# Designing a minibinder for an archaeal DUF2240 domain-containing protein

Target, a DUF2240 domain-containing protein: MSDLQRSITVLFRRKGKESLTEQEFVSSASFDLRWFSPKEAQKLLDASLTGGYLQRKNGHIIPTFDLRSVDVPLDFKPSKEVLEQASRNKADLFSEIVEKIVKVRSVPKREVVSKVNKKQEMLGIDVEPAALLVASDYGLLLDSAFIQRAESEILGRDHPMP

Starting binder: PTKQEVIRAIMDLIEYILAEKYYPKLKEKYGVPPPSEIRRTNQLVDALLYILDKAKTDIPYVKRLAQFIAREAAKVVGEDDPDIRELRRLIEML

In silico complex, binder last:
């Protein structure tokens, strides 16, 4: 199910742009389309960044997936369940990283989780960047989409990457 | 040394500095670091992760990220710290 991707696709397609400001995103979802209140539209934006469906670039936001590949029904309108779906993807990022390490390196999951906890303790960081460092320690090269998903949760609009 | 050997040394030294000097000094100063310092620490590790990701494809970007880390780490660890000085020396070899 990809109603979150469909929602994002509509918001960008209606503006005819491949990047939006945060205000353009929120206004489109709330005032233009009347899908959500402004507060809910902000929550959708924040959750989509955290879930890795959007990323920050040069003070704007852009999708991490190909808008042209998404099939959107003519009368599409998302339910509020899409807000929960985006938040669930954050919880899944840690599990996805760990499962990939376990699968590719054939190591016990408990060992991987223990190393992640130790990295967090030593560096004072969130679990997702810690898991990515552990993946690197195992010699596993995760693509930049994983890093961008972790970055969007941690850095958001308050701490842009230089 | 090759550019790739220098980048490996930079990455190893960055993680060492962050784990053994940077974060311990934040804990010493604050006990429990405030949210802004936690966000900064995460930002420095994310920059390290981008160095790992871009090491073979964008050396100028890798250099800028390493310079960012060195600058921010030095504010906490100390400008005269020998590991900070060594990090800056390695960055100049890129």
């Amino acid at each position: 199910m990809s109603d979150l991707q469909r929602s994002i696709t509509v918001l960008f397609r209606r503006k005819g742009k491949e990047s939006l400001t945060e205000q353009e995103f929120v206004s489109s979802a709330s005032f233009d389309l009347r899908w959500f209140s402004p507060k809910e539209a902000q929550k959708l934006l924040d959750a989509s960044l955290t879930g890795g469906y959007l990323q920050r670039k040069n003070g704007h936001i852009i999708p991490t997936f190909d808008l042209r590949s998404v099939d959107v029904p003519l009368d599409f309108k998302p339910s509020k369940e899409v807000l929960e779906q985006a938040s669930r993807n954050k919880a899944d990022l840690f599990s996805e990283i760990v499962e990939k390490i376990v699968k590719v390196r054939s190591v016990p999951k408990r060992e991987v989780v223990s190393k992640v906890n130790k990295k967090q303790e030593m560096l004072g960081i969130d679990v997702e960047p810690a898991a990515l460092l552990v993946a690197s320690d195992y010699g596993l090269l995760l693509d930049s989409a994983f890093i961008q998903r972790a970055e969007s949760e941690i850095l958001g609009r308050d701490h842009p990457m230089p | 040394p090759t550019k790739q050997e220098v980048i490996r040394a930079i990455m190893d030294l960055i993680e060492y500095i962050l784990a053994e000097k940077y974060y311990p000094k934040l804990k010493e100063k604050y006990g429990v670091p405030p949210p802004s310092e936690i966000r900064r620490t995460n930002q420095l590790v994310d920059a390290l992760l981008y160095i790992l990701d871009k090491a073979k494809t964008d050396i100028p970007y890798v250099k800028r990220l390493a310079q960012f880390i060195a600058r921010e780490a030095a504010k906490v660890v100390g400008e005269d710290d020998p590991d900070i000085r060594e990090l800056r020396r390695l960055i100049e070899m890129l």

All structures and binding effects described here come from computation, and none has been measured.

## Round 1: Q43R

Here's what Q43R does to this binder: it leaves predicted affinity about the same. On binder helix 2, glutamine only grazes the target. Arginine lies against target L155, H159 and M161 and hydrogen-bonds to the backbone of H159 and P160. These contacts bring no clear gain, so the starting design remains the parent.

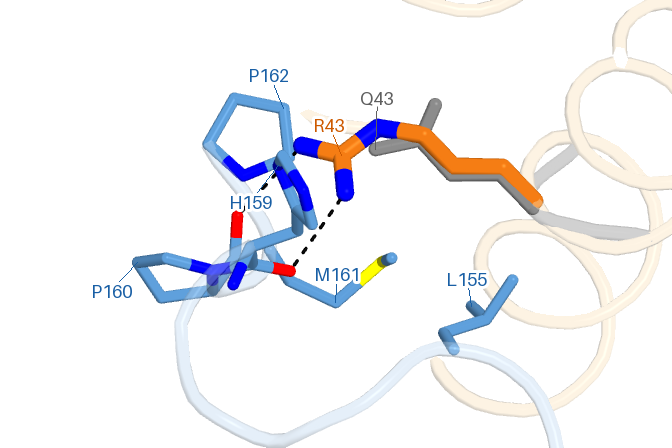
Q43R near target L155, H159, P160 and M161, with the old side chain gray, the new one orange and target residues blue. Dashes in these pictures mark polar contacts in a single prediction; the text follows the consensus of the predictions, so the two can differ.

## Round 2: Y23L

Swap in Y23L and the binder ends up far weaker in the prediction. The helix 1 tyrosine covers target M122, L123 and G124. The leucine variant yields no reliable pose, so its contacts are unknown. Plausibly, this patch needs the reach and flat face of a ring. Y23 stays.

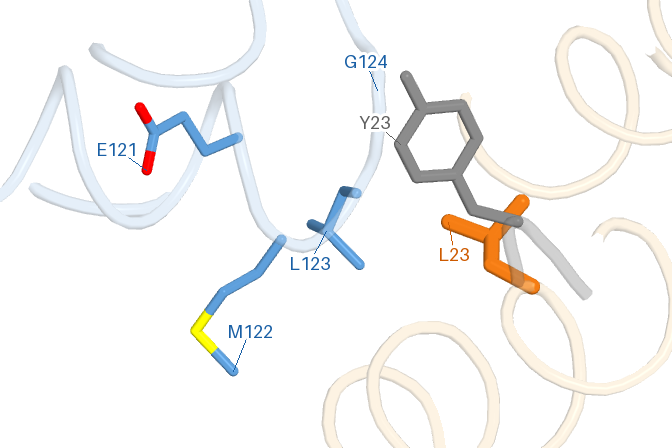
Y23L beside target M122, L123 and G124.

## Round 3: E15I+L49V+L65V

If the binder takes on E15I+L49V+L65V, its engagement with the target will likely be severely impaired. On helix 1, I15 gives up the salt bridge to target K119. On helix 2, leucine 49 touches target P129, L132, L133 and I147, whereas the shorter valine meets L132 and L142. On helix 3, V65 loses target M161. The pose shifts, blame cannot be apportioned, and all three are dropped.

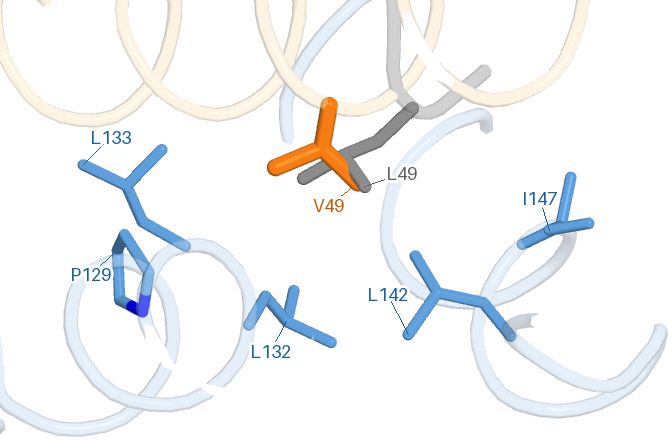
L49V among target P129, L132, L133, L142 and I147.

## Round 4: I38L+Y50L+D53F

I38L+Y50L+D53F keeps predicted affinity roughly unchanged. All three lie on helix 2. Position 38 loses its faint touch on target G124. L50 trades tyrosine's contacts, including a hydrogen bond to target E151, for L155 and H159. F53 leaves target S144 and spreads across L132, I147, A150, E151 and L155. Gains and losses may cancel in the shifted pose, and the parent stands.

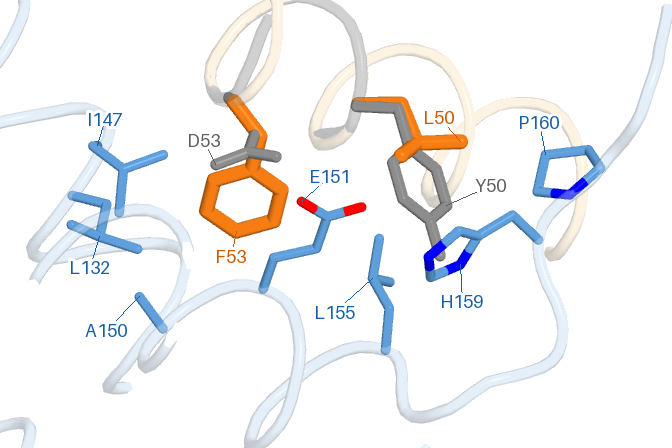
D53F and Y50L near target I147, E151, L155 and H159, with the old binder laid onto the new pose.

## Round 5: A19E+Q43R+Y61F

Swap in A19E+Q43R+Y61F and the modelled binder ends up much weaker. On helix 1, E19 keeps alanine's contacts with target M122 and L123 and adds a salt bridge to K119. R43 now only brushes target H159, and F61 on helix 3 loses a marginal contact with the target's tail. The pose moves, separating binder L49 from target I147. Q43R was neutral alone, which casts suspicion on the other replacements or the combination. None is kept.

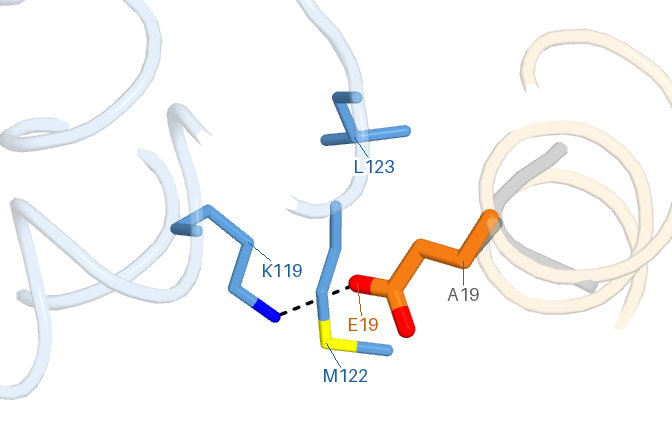
A19E beside target K119, M122 and L123.

## Round 6: L49I

If the binder takes on L49I, its engagement will likely be impaired. Isoleucine retains target P129, L132 and I147 but misses L133. Since it is leucine's isomer, branching nearer the backbone, this hydrophobic patch seems to select for shape. L49 stays.

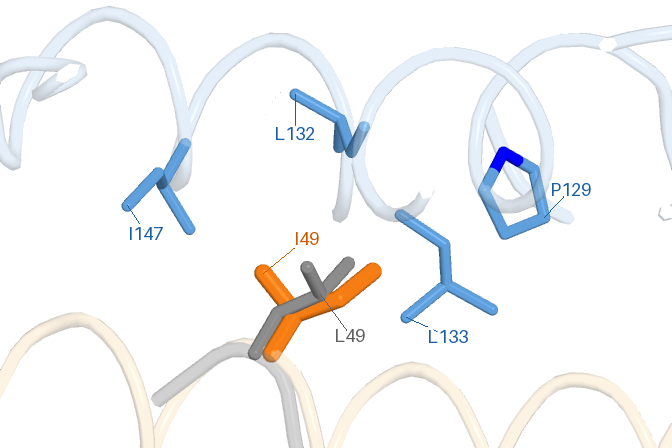
L49I among target P129, L132, L133 and I147.

## Round 7: K27R+L52M+L65N

Here's what K27R+L52M+L65N does: it raises predicted affinity. Position 27 on helix 1 has no lasting target contact before or after. On helix 2, leucine 52 only skims target L133 and S136, while flexible methionine settles against L133 and L142. The pose shifts, and binder N65 and F68 lose hold of target M161 and P162, respectively. M52 is a plausible contributor, but its effect is not isolated. This design becomes the parent.

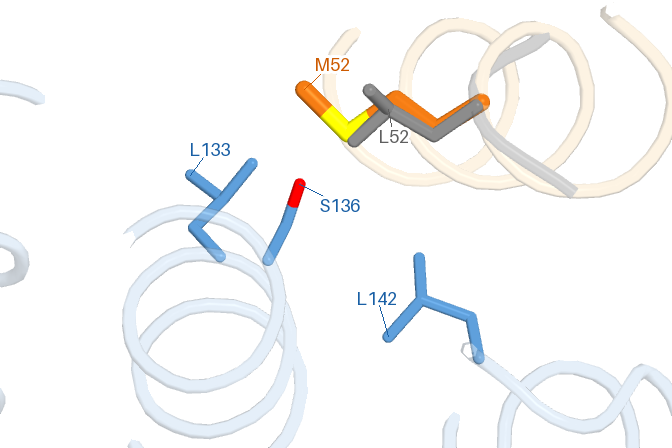
L52M near target L133, S136 and L142, with the old binder laid onto the new pose.

## Round 8: D53I

Swap in D53I and the binder is predicted to end up far weaker. Aspartate meets target S144 and I147, while isoleucine keeps only I147. In the shifted pose, binder R8 gains polar contacts with target S136 and D137, but binder A19, Y23 and T41 lose contacts along target L123 to I125. Phenylalanine was tolerated here in round 4's combination, so isoleucine's shape may matter more than the lost charge. D53 stays.

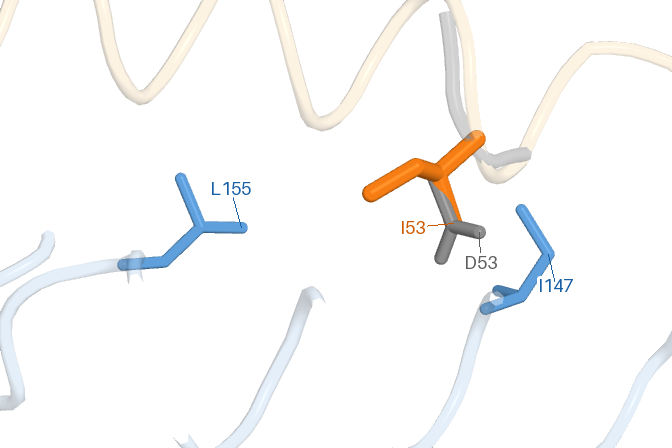
D53I near target I147 and L155, with the old binder laid onto the new pose.

## Round 9: I38V+L49F+Y50R

With I38V+L49F+Y50R, engagement will likely be badly impaired. V38 remains at the fringe, near target G124 and D126. F49 loses target I147. R50 exchanges tyrosine's hydrogen bond to target E151 for a salt bridge and meets M161, but leaves I147 and Q148. The pose shifts, and binder M52 comes off target L133. Poorer hydrophobic packing may outweigh the new charge pair, though no single cause is established. The parent stands.

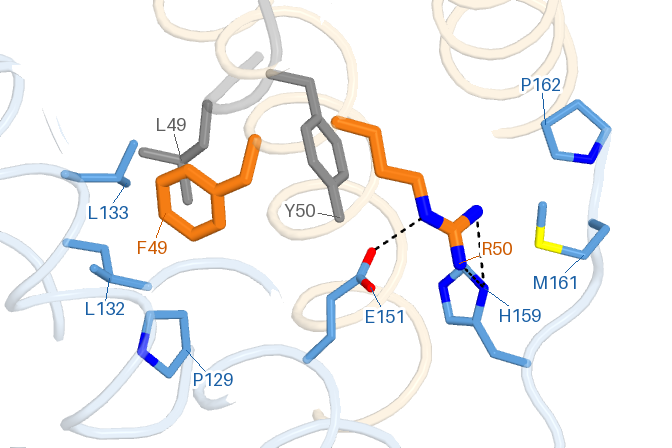
L49F and Y50R near target P129, L132, L133, E151 and M161.

## Round 10: E15T

E15T sharply lowers predicted affinity. Glutamate pairs with target K119, despite lying near the like-charged D137. Short, neutral threonine makes no steady contact, and as the pose moves, binder A19 leaves target M122 and L123. The salt bridge probably anchors helix 1, which also fits E15I in round 3. E15 stays.

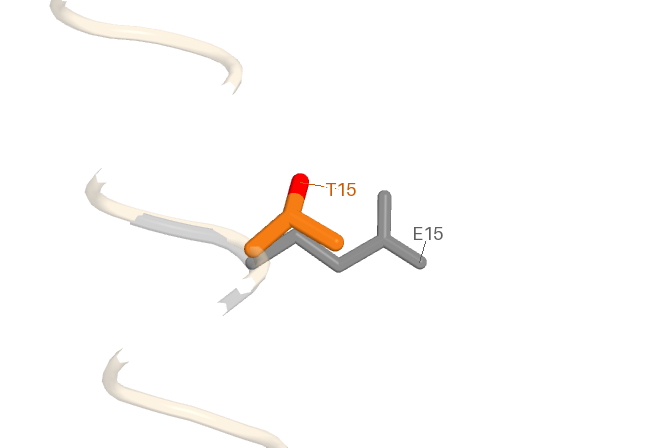
E15T, with the old binder laid onto the new pose and no target residue close enough to draw.

## Round 11: D46K

Swap in D46K and the binder ends up weaker in the model. The helix 2 aspartate sits close to target E151, a fellow acid. Lysine turns that pairing into a salt bridge and also touches target L155, while the pose shifts. These apparently favorable contacts do not explain the loss. The replacement is dropped.

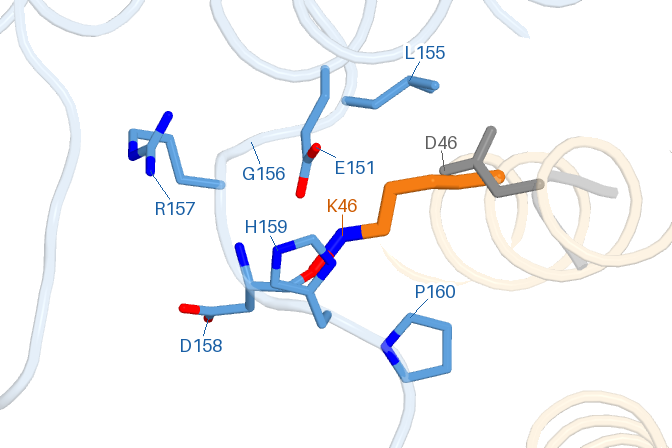
D46K near target E151, L155 and H159.

## Round 12: N42D

If the binder takes on N42D, its engagement will likely be greatly impaired. The helix 2 asparagine lies against target I125, D126 and I154 and hydrogen-bonds to the D126 backbone. Aspartate keeps that bond but trades I154 for P129, which binder L49 loses as the pose moves. It also puts a negative charge beside target D126, making repulsion a likely cause. N42 stays.

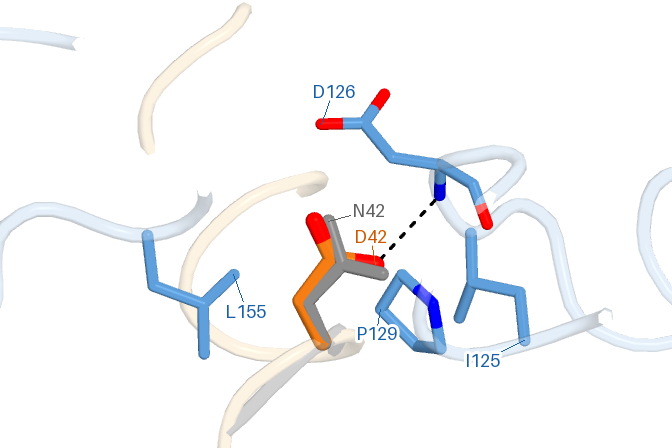
N42D near target I125, D126 and P129, with the old binder laid onto the new pose.

## Round 13: A19I

Here's what A19I does: it leaves expected affinity about where it was. Alanine and isoleucine both rest against target M122 and L123. There seems to be room for a larger nonpolar group but little reward for it, so A19 stays.

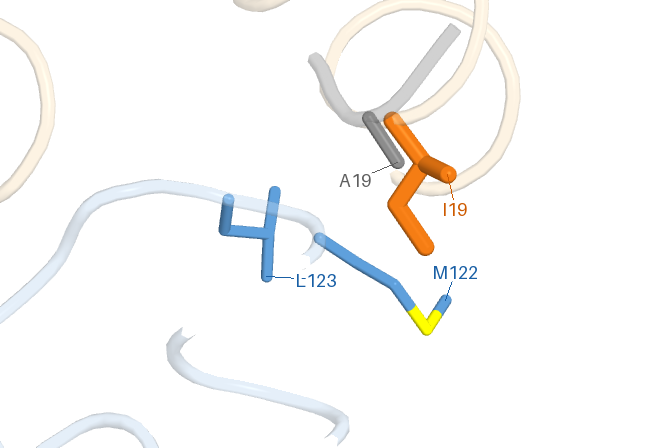
A19I beside target M122 and L123.

## Round 14: M52F

Swap in M52F and the predicted result is a weaker binder. Methionine reaches target L133 and L142, whereas phenylalanine meets L133 and the polar S136. A slender, flexible chain may fit here better than a rigid ring. M52 stays.

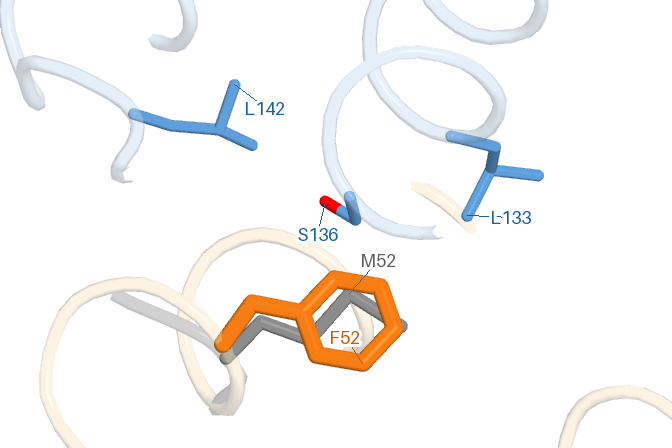
M52F near target L133, S136 and L142.

## Round 15: D46I

If the binder takes on D46I, its engagement will likely be enhanced. Isoleucine removes the like-charge pairing with target E151 and nestles against that residue. Relief of repulsion cannot be the whole explanation, since lysine also offered it and fared worse. The site seems to prefer a compact nonpolar group. This design becomes the parent.

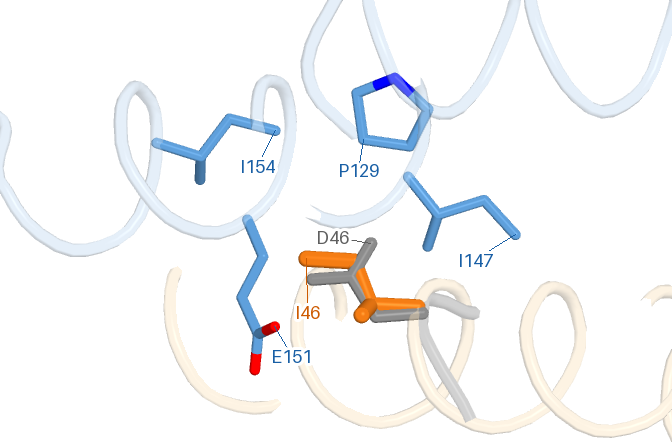
D46I near target P129, I147, E151 and I154.

## Round 16: R39Q

R39Q keeps predicted affinity essentially unchanged. The helix 2 arginine leans on target L155. Glutamine does too, while also touching target I154 and hydrogen-bonding to its backbone. As in round 1, added backbone bonding in this region brings no clear benefit, and R39 stays.

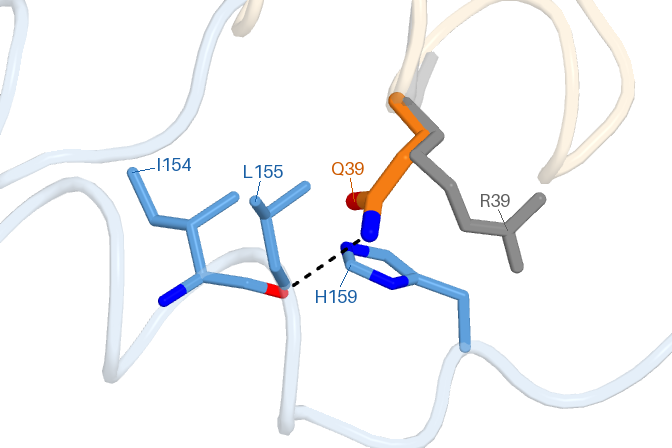
R39Q near target I154, L155 and H159.

## Round 17: L18M+I46G+L48Q

Swap in L18M+I46G+L48Q and the computed binder ends up far weaker. M18 on helix 1 and Q48 on helix 2 remain marginal, near target L123 and L133, respectively. G46 gives up the contact with target E151, and glycine tends to destabilize helices. The pose shifts, breaking the bridge from binder E15 to target K119 and parting binder A19 from target M122. The cause is not isolated, and none of the three is kept.

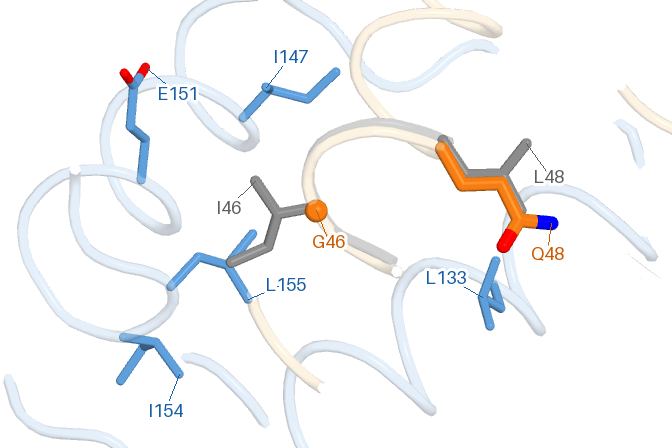
I46G and L48Q near target L133, E151 and L155.

## The final design

The best design comes from round 15 and carries K27R+D46I+L52M+L65N. It is predicted to bind far better than the starting design, with a confidently modelled interface.

Final binder: PTKQEVIRAIMDLIEYILAEKYYPKLREKYGVPPPSEIRRTNQLVIALLYIMDKAKTDIPYVKRNAQFIAREAAKVVGEDDPDIRELRRLIEML

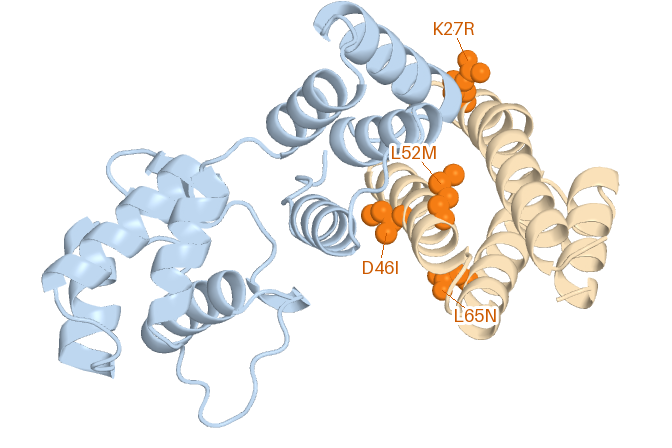
The whole final complex, with the target pale blue, the binder pale orange and side chains that differ from the start as orange spheres.

## What this target wants

On binder helix 1, the predictions favor glutamate at 15 to pair with target K119 and tyrosine at 23 to cover target M122 to G124. Alanine suffices at 19.

On helix 2, they favor neutral asparagine at 42 beside target D126 and isoleucine at 46 against target E151. Leucine at 49 spans the target's hydrophobic patch of P129, L132, L133 and I147, with binder V45 and M52 also meeting L133. Binder Y50 hydrogen-bonds to target E151, and binder D53 meets target S144 and I147, although both were replaced together without a net penalty. Helix 3's contacts with the target's tail appear dispensable.

The predictions argue against threonine at 15, leucine at 23, aspartate at 42, aspartate or lysine at 46, isoleucine at 49 or 53, and phenylalanine at 52. They favor preserving the anchors and fitting side-chain shape to the surface, since added salt bridges and backbone hydrogen bonds do not reliably help.